The target is the tail tube GTA-gp10-like protein from Hyphomicrobiales bacteria, and the sequence used here may cover just one domain of it.

Target sequence: MPTLDLRFPGVLNSREMLVAEAIHARAWHAIGDDLGLVGDEAEQAKARLGGIVVRLLANGPRSMGDLTTAAIQTFREANPTGVTGR

The binding site is a largely helical surface flanked by loops, with hydrophobic patches among charged side chains. The starting design is a 92-residue minibinder that meets it with three helices and an N-terminal loop.

Starting sequence: PEEDEYFFDEEDEEFIKKILYERVREIIEKLKENNIDLSEENIVRAIKKIVKKQAKRFGYTDSSEVKKFIIKFFAFLLKFVEKFIKEFLKEQ

Folding the sequences together gives this model.
């Protein structure tokens, strides 16, 4: 029985929120070094990645690895050239 | 598995638990760092700050959705903070 039955509709439950944080952390580890972002720019990029993660949890792959890979790919497609430190 | 849940192995579940512990520790350290007592009011305030930060990170900008997120995550975190405080006081 999913925990969503005990939660408000349309909002991730507490376990899903922790899962979202875990995916975000793994995906950001793969992305963040390449971007070289600082301060507010880094926080804005983290928020963009966070939105991607939430959408993937609602409608996407069911494994942690596939979710992380999809989050990385989706973020890079949305920011293909970005401003790099090069 | 054949359920409508996610496929997470033991390593994934352990990582998720580490995230939970980091959030609880962050709350307790904030209370201790500012020399703030462990009153219910101060614990509630610290949890609200952390939950609002996480809401922004995940793009919950609609005030209605932010409130729902805060309520769910606050209740969840409060249970664990209270558990850790009880264990600490139990040693007395």
């Amino acid at each position: 029985m999913p925990t969503l039955d005990l939660r408000f509709p349309g909002v991730l439950n507490s376990r899903e929120m922790l899962v979202a944080e875990a995916i975000h952390a793994r995906a950001w580890h793969a992305i963040g070094d390449d971007l070289g972002l600082v301060g507010d720019e880094a926080e804005q990029a983290k928020a963009r990645l966070g939105g991607i993660v939430v959408r993937l949890l609602a409608n996407g792959p069911r494994s942690m690895g596939d979710l992380t890979t999809a989050a990385i790919q989706t973020f890079r497609e949305a920011n293909p050239t970005g401003v790099t430190g090069r | 598995p054949e359920e409508d849940e996610y496929f997470f192995d033991e390593e994934d579940e352990e990582f998720i638990k580490k995230i939970l512990y980091e959030r609880v520790r962050e709350i307790i350290e904030k209370l201790k760092e500012n020399n703030i007592d462990l009153s219910e009011e101060n614990i509630v305030r610290a949890i609200k700050k952390i939950v609002k930060k996480q809401a922004k990170r995940f793009g919950y900008t609609d005030s209605s959705e932010v409130k729902k997120f805060i309520i769910k995550f606050f209740a969840f975190l409060l249970k664990f903070v209270e558990k850790f405080i009880k264990e600490f006081l139990k040693e007395q």

All structures and binding effects described here are computed predictions, and none has been measured. Each candidate is made from the reference, the best design so far, and compared with it. Substitutions are always in the binder, and target residues are marked as such.

Problem: Binder F15 rests against target A22 and R26, while binder Y60 only grazes target L12 and V54. What does F15→V/Y60→F do?

Solution: It is expected to reduce affinity. The candidate has no reliable bound pose, so the cost of removing a ring cannot be separated from that of removing a hydroxyl.

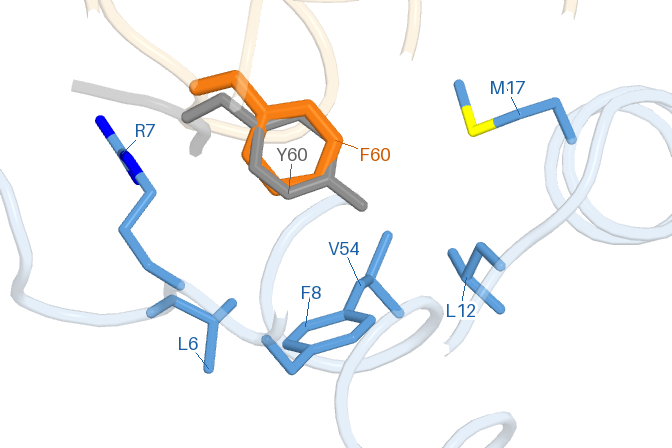
Y60→F, with the old side chain in gray, the new one in orange, and target residues including L12, M17 and V54 in blue. Each close-up shows one of several predicted models, with close polar atoms joined by dashes; the description keeps to bonds found in a majority of the models.

Problem: In helix 3, K72 touches target F8 and makes a backbone hydrogen bond to target S14. Binder F73 lies against target M17 and L18. How does K72→Q/F73→N fare?

Solution: Predicted binding is greatly improved, and this becomes the reference. Q72 hydrogen bonds to the backbone of target F8, V11 and L12, and N73 to that of target L12 and S14. Binder Y60 also gains a bond to the backbone of target G10. Side-chain amides both donate and accept hydrogen bonds, which probably suits this loop's exposed backbone.

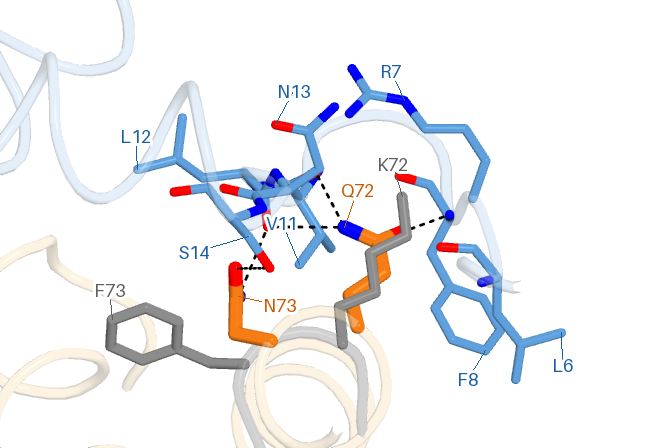
K72→Q/F73→N beside target F8, V11, L12, N13 and S14.

Problem: Binder D12 forms a salt bridge with target R26, R57 leans on target H24 near the like-charged K46, and F69 covers target V11, L12 and M17. What follows from D12→E/R57→F/F69→Y?

Solution: This candidate is a poorer predicted binder. Y69 keeps the same partners and F57 meets target H24 and K46, but E12 loses the salt bridge, and binder Q54 and F58 lose some packing. Any of these losses could contribute.

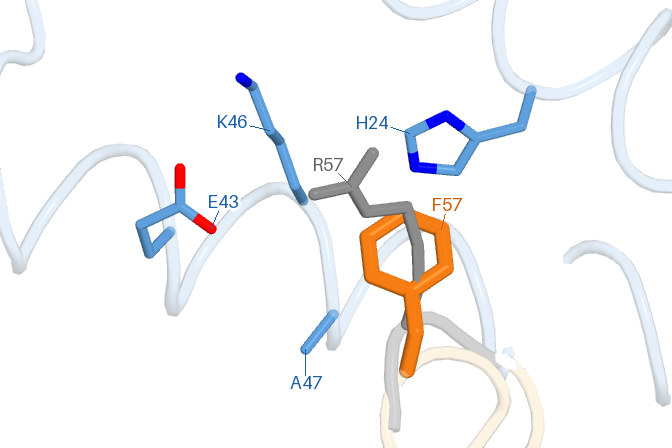
R57→F near target H24, E43, K46 and A47.

Problem: Binder Y6 sits among target L57, R62 and L67, hydrogen bonding to the L57 backbone. Its neighbor F7 pairs backbone to backbone with target R62. What happens with Y6→F/F7→D?

Solution: The pair is expected to enhance affinity and is carried forward. F6 gives up the hydrogen bond but adds target V19, suggesting a pocket content with a plain hydrophobic ring. D7 retains the backbone bond, and its charge may complement target R62, although no salt bridge appears.

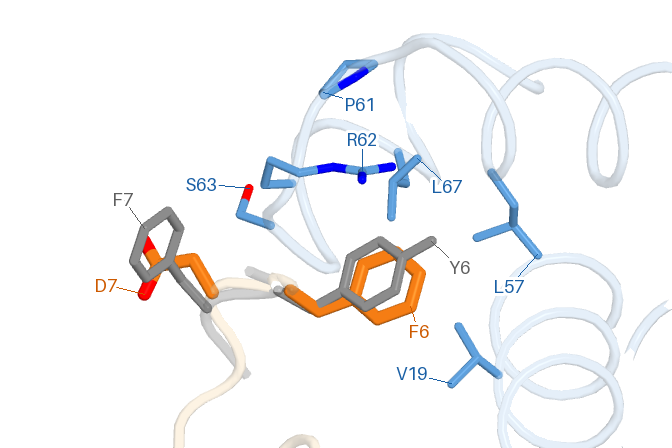
Y6→F/F7→D with target V19, L57, R62 and L67.

Problem: Binder F8 nestles among target V19, S63, M64 and L67, and binder K68 touches the target's own F8. What is the effect of F8→L/K68→S?

Solution: Predicted binding is reduced. S68 still reaches target F8 and adds V11, but binder L8 keeps only target M64. Leucine probably fills this hollow less well than a broad ring.

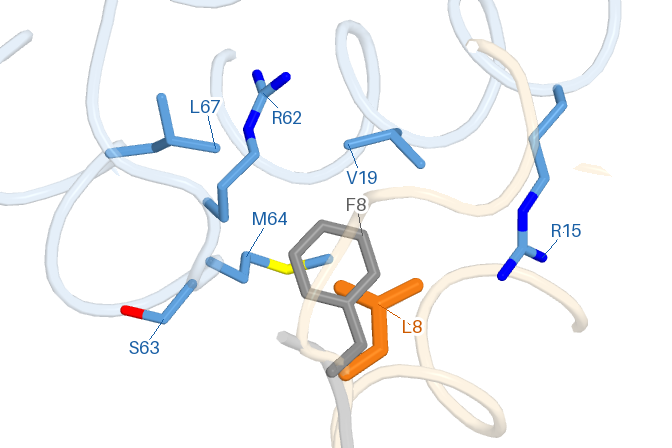
F8→L among target V19, S63, M64 and L67.

Problem: Binder I19 contacts target E21 and A22, Q54 hydrogen bonds to that same E21, and R57 forms a salt bridge with target E43. Where does I19→V/Q54→R/R57→M lead?

Solution: The combination is expected to hurt. V19 keeps its partners and R54 gains a salt bridge to target E21, but M57 cannot pair with target E43, and binder F58 loses target H24. The new bridge may add little because binder R23 already pairs with that glutamate.

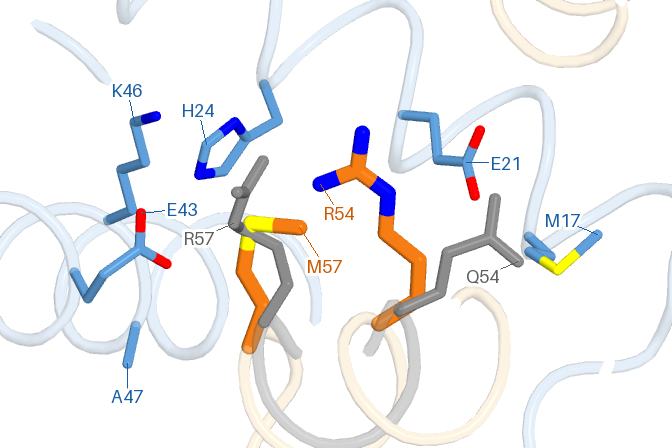
Q54→R/R57→M near target E21, H24, E43 and K46.

Problem: Binder F58 spreads across target L12, A20, E21, H24, G50 and V54, whereas binder N34 and E65 make no lasting contact. What comes of N34→K/F58→L/E65→D?

Solution: Predicted binding is essentially unchanged, and the reference stays. L58 retains only target A20, so the ring's broad contact may be worth less than it looks.

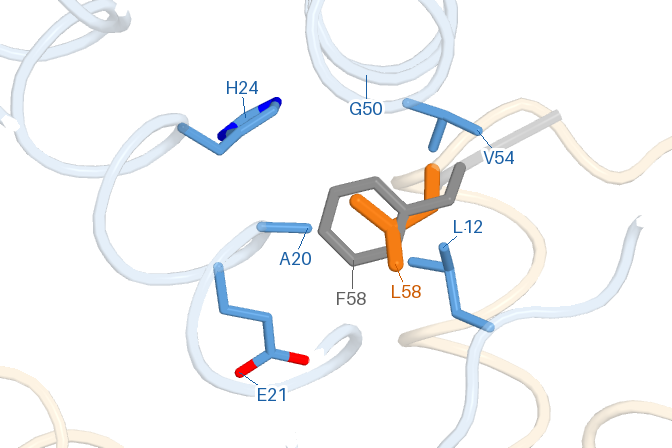
F58→L with target A20, E21, H24 and V54.

Problem: Near the binder's N-terminus, E3 has no steady partner and E5 just brushes target R62. With F58 still in its broad patch, how does E3→N/E5→G/F58→L compare?

Solution: It is a better predicted binder and becomes the reference. L58 again touches only target A20, and neither N3 nor G5 gains a partner, so the contacts do not explain the result. A less acidic or more flexible loop is one possibility.

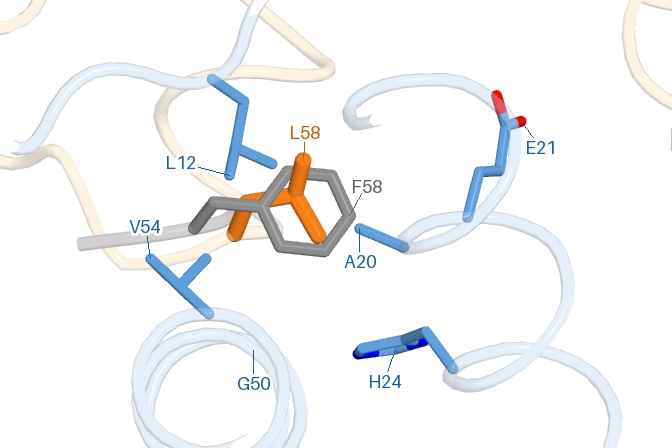
F58→L amid target L12, A20, G50 and V54.

Problem: Binder E13 pairs with target R15, L20 lies on target L18, and I71 touches target F8. What does E13→P/L20→E/I71→N bring?

Solution: It is predicted to be very harmful, and no dependable pose emerges. Each substitution is a plausible cause: proline removes a charge partner and can distort a helix, while the other two put polar groups against hydrophobic ones.

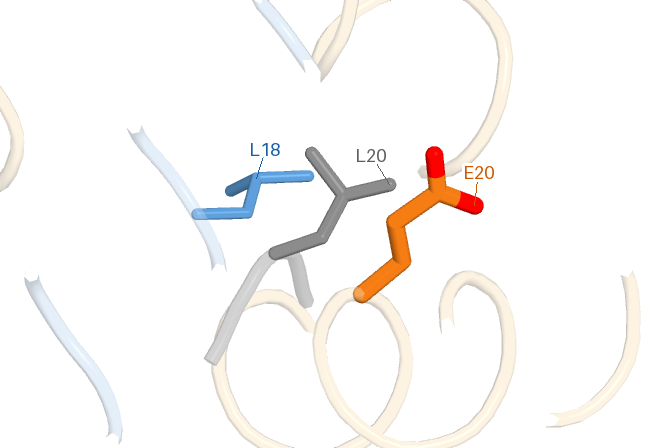
L20→E beside target L18.

Problem: Binder F15 covers target A22 and R26, L58 meets target A20, and F76 rests on target S14 and L18. How does F15→I/L58→E/F76→Y turn out?

Solution: It is expected to reduce affinity sharply, and the binder cannot be placed with confidence. Burying a charge at position 58 may be costly, and β-branched isoleucine or the added hydroxyl may fit poorly, but none is tested alone.

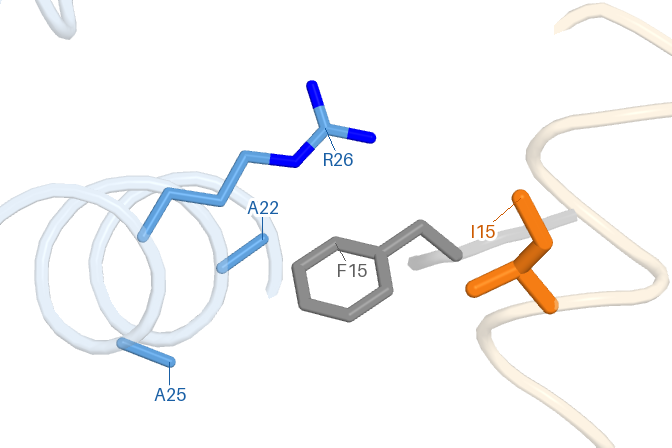
F15→I near target A22, A25 and R26, with the variant laid onto the earlier design's pose.

Problem: Binder F8 fills its hollow by target M64, D12 pairs with target R26, and K56 skims target A47. What results from F8→I/D12→I/K56→W?

Solution: This is a far poorer predicted binder. I8 has no steady contact, I12 loses the salt bridge, and W56 only grazes the surface. Binder F6 loses packing too, and D7 its backbone bond, suggesting that the N-terminal loop's contacts depend on one another.

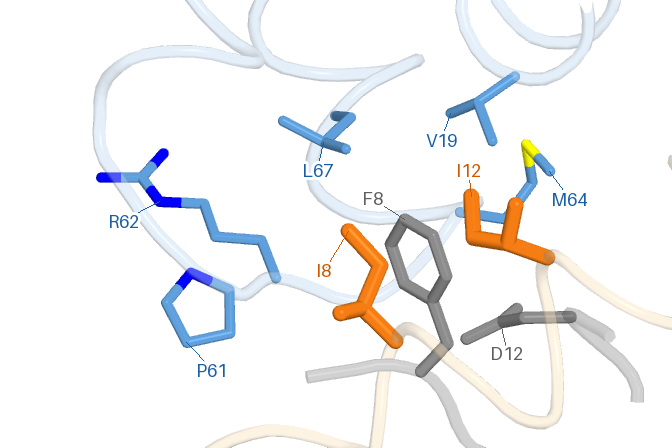
F8→I/D12→I near target V19, R62, M64 and L67, with the old binder laid onto the new pose.

Problem: Binder P1 makes no lasting contact, I19 touches target E21 and A22, and K56 scarcely reaches target A47. What about P1→S/I19→V/K56→L?

Solution: The set is predicted to be helpful, and all three join the reference. Their own contacts stay the same, but binder L58 now reaches target V54. The helices may settle a little differently, though no single substitution can take the credit.

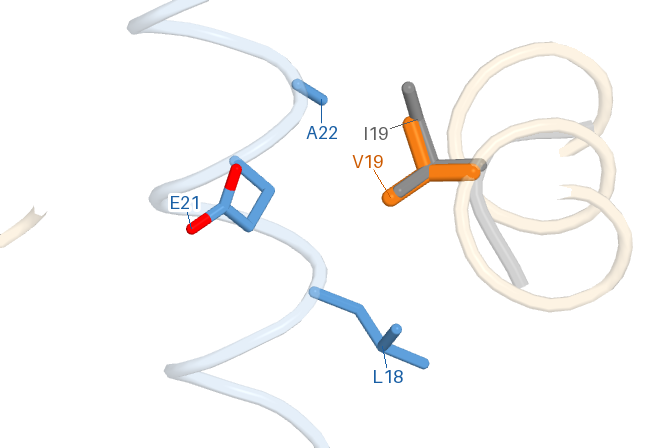
I19→V beside target L18, E21 and A22.

Problem: Binder F15 and V19 share target A22, and also touch target R26 and E21, respectively. What does F15→Y/V19→F change?

Solution: Predicted binding stays about level, so the reference is kept. Y15 hydrogen bonds to the backbone of target A22, and F19 adds target A25. These gains may be offset as binder D12 loses its salt bridge and L77 its contact with target M17.

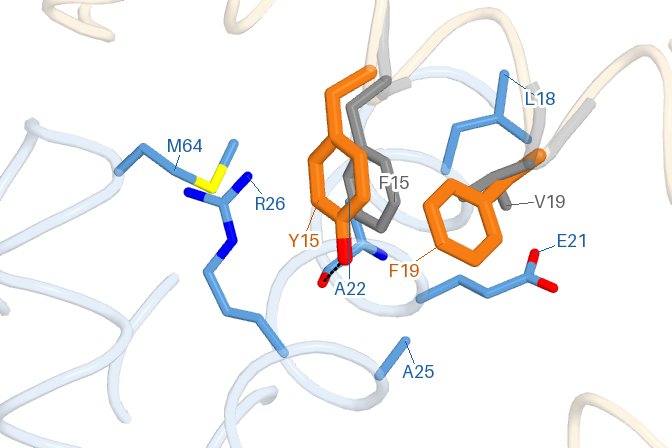
F15→Y/V19→F with target E21, A22, A25 and R26.

Problem: Binder F15 lies against target A22 and the positively charged R26, while binder S63 has no steady partner. How does F15→E/S63→K perform?

Solution: It is predicted to be harmless, but offers no gain and is not adopted. E15 still touches target A22 and forms a salt bridge with target R26, so charge pairing can apparently stand in for ring packing here.

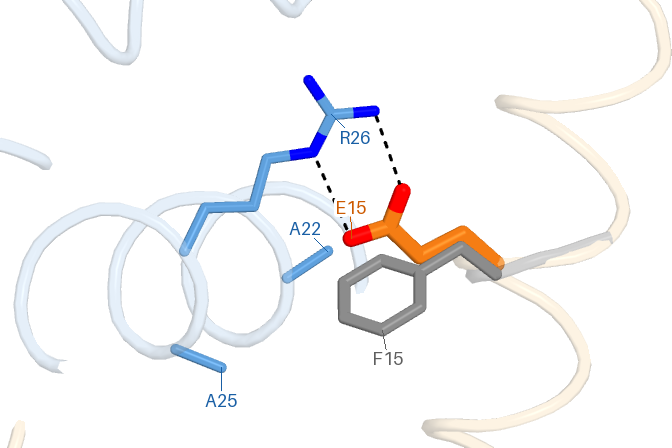
F15→E facing target A22, A25 and R26.

Problem: Binder R57 touches target H24 and sits between target E43, its salt-bridge partner, and the like-charged K46. Binder N34 has no stable contact. What is the result of N34→K/R57→M?

Solution: The pair is expected neither to help nor to hurt, and the reference stands. M57 lies against target E21 and H24. Losing an attraction and a repulsion together may roughly cancel. This casts suspicion on Q54→R in the earlier candidate with M57, although the reference has since changed.

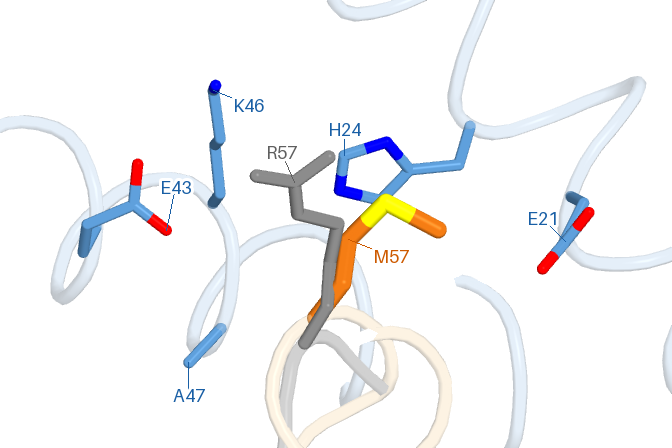
R57→M among target E21, H24, E43 and K46.

Problem: Binder V19 meets target E21 and A22, and binder K68 leans on target F8. What happens with V19→L/K68→W?

Solution: Predicted binding is reduced. L19 keeps only target A22. W68 adds target V11, but binder Q72 loses its contacts with target R7 and F8, including a hydrogen bond to the backbone. The bulky indole may be crowding Q72 aside.

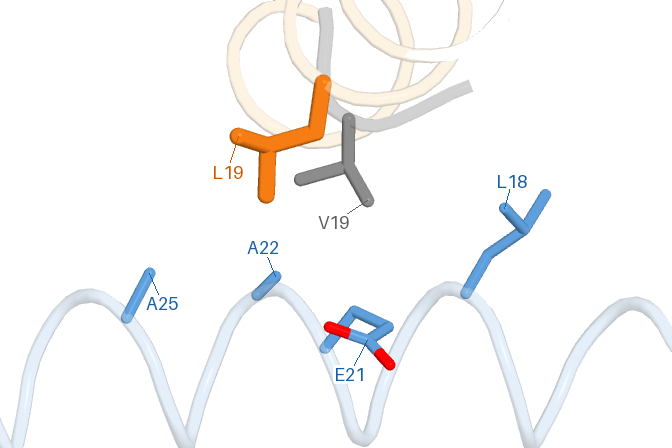
V19→L near target L18, E21, A22 and A25.

Problem: Binder E13 pairs with target R15, I71 contacts target F8, and N73 hydrogen bonds to target L12 and S14. How does E13→Y/I71→F/N73→W fare?

Solution: It is expected to hurt badly. Y13 and F71 find no steady partners. W73 lies on target S14, M17 and L18 without the asparagine's hydrogen bonds, and binder Q72 loses its bond to target V11. Aromatic bulk seems a poor replacement for these polar interactions.

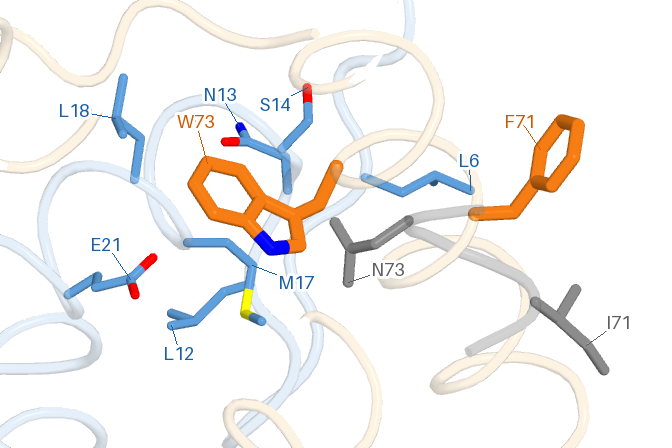
I71→F/N73→W with target L12, N13, S14, M17 and L18.

The best design overall is the reference established by P1→S/I19→V/K56→L, which also carries K72→Q/F73→N, Y6→F/F7→D and E3→N/E5→G/F58→L. It is a far better predicted binder than the starting design, and its interface is modelled with confidence.

Final sequence: SENDGFDFDEEDEEFIKKVLYERVREIIEKLKENNIDLSEENIVRAIKKIVKKQALRLGYTDSSEVKKFIIQNFAFLLKFVEKFIKEFLKEQ

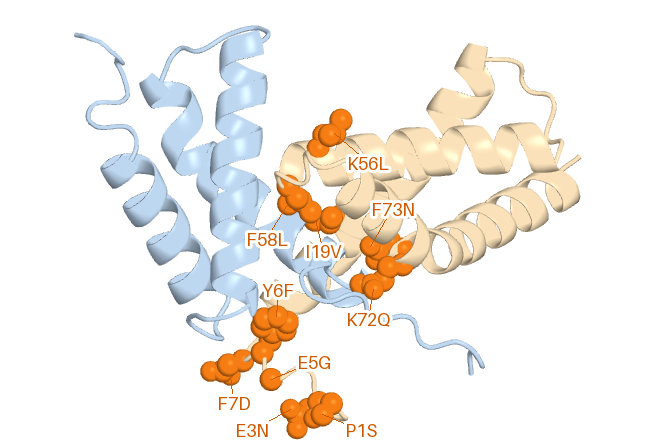
The final complex, with the target in pale blue, the binder in pale orange, and side chains that differ from the start as orange spheres.

The predictions favor, above all, amides at binder positions 72 and 73 that hydrogen bond to the target backbone between F8 and S14. Introduced together, they give the largest predicted gain, and binder Y60 bonds to the same stretch. In the binder's N-terminal loop, the favored arrangement is phenylalanine at 6 and 8 against the patch around target V19 and L67, with the backbone of position 7 paired to target R62.

Between these anchors, the best model has hydrophobic binder residues I16, L20, F69, F76 and L77 covering target M17 and L18, with modest aliphatic side chains at binder positions 19 and 58. Binder D12, E13 and R23 pair with target R26, R15 and E21, respectively. Binder position 15 appears to accept phenylalanine, tyrosine or glutamate, and position 57 arginine or methionine.

The warnings are less certain, because each comes from combined substitutions. The predictions disfavor candidates that replace the binder's ring at 8 with an aliphatic side chain, put tryptophan at 68 or 73, place acidic residues at 20 or 58, or bring proline to 13 or a β-branched residue to 15.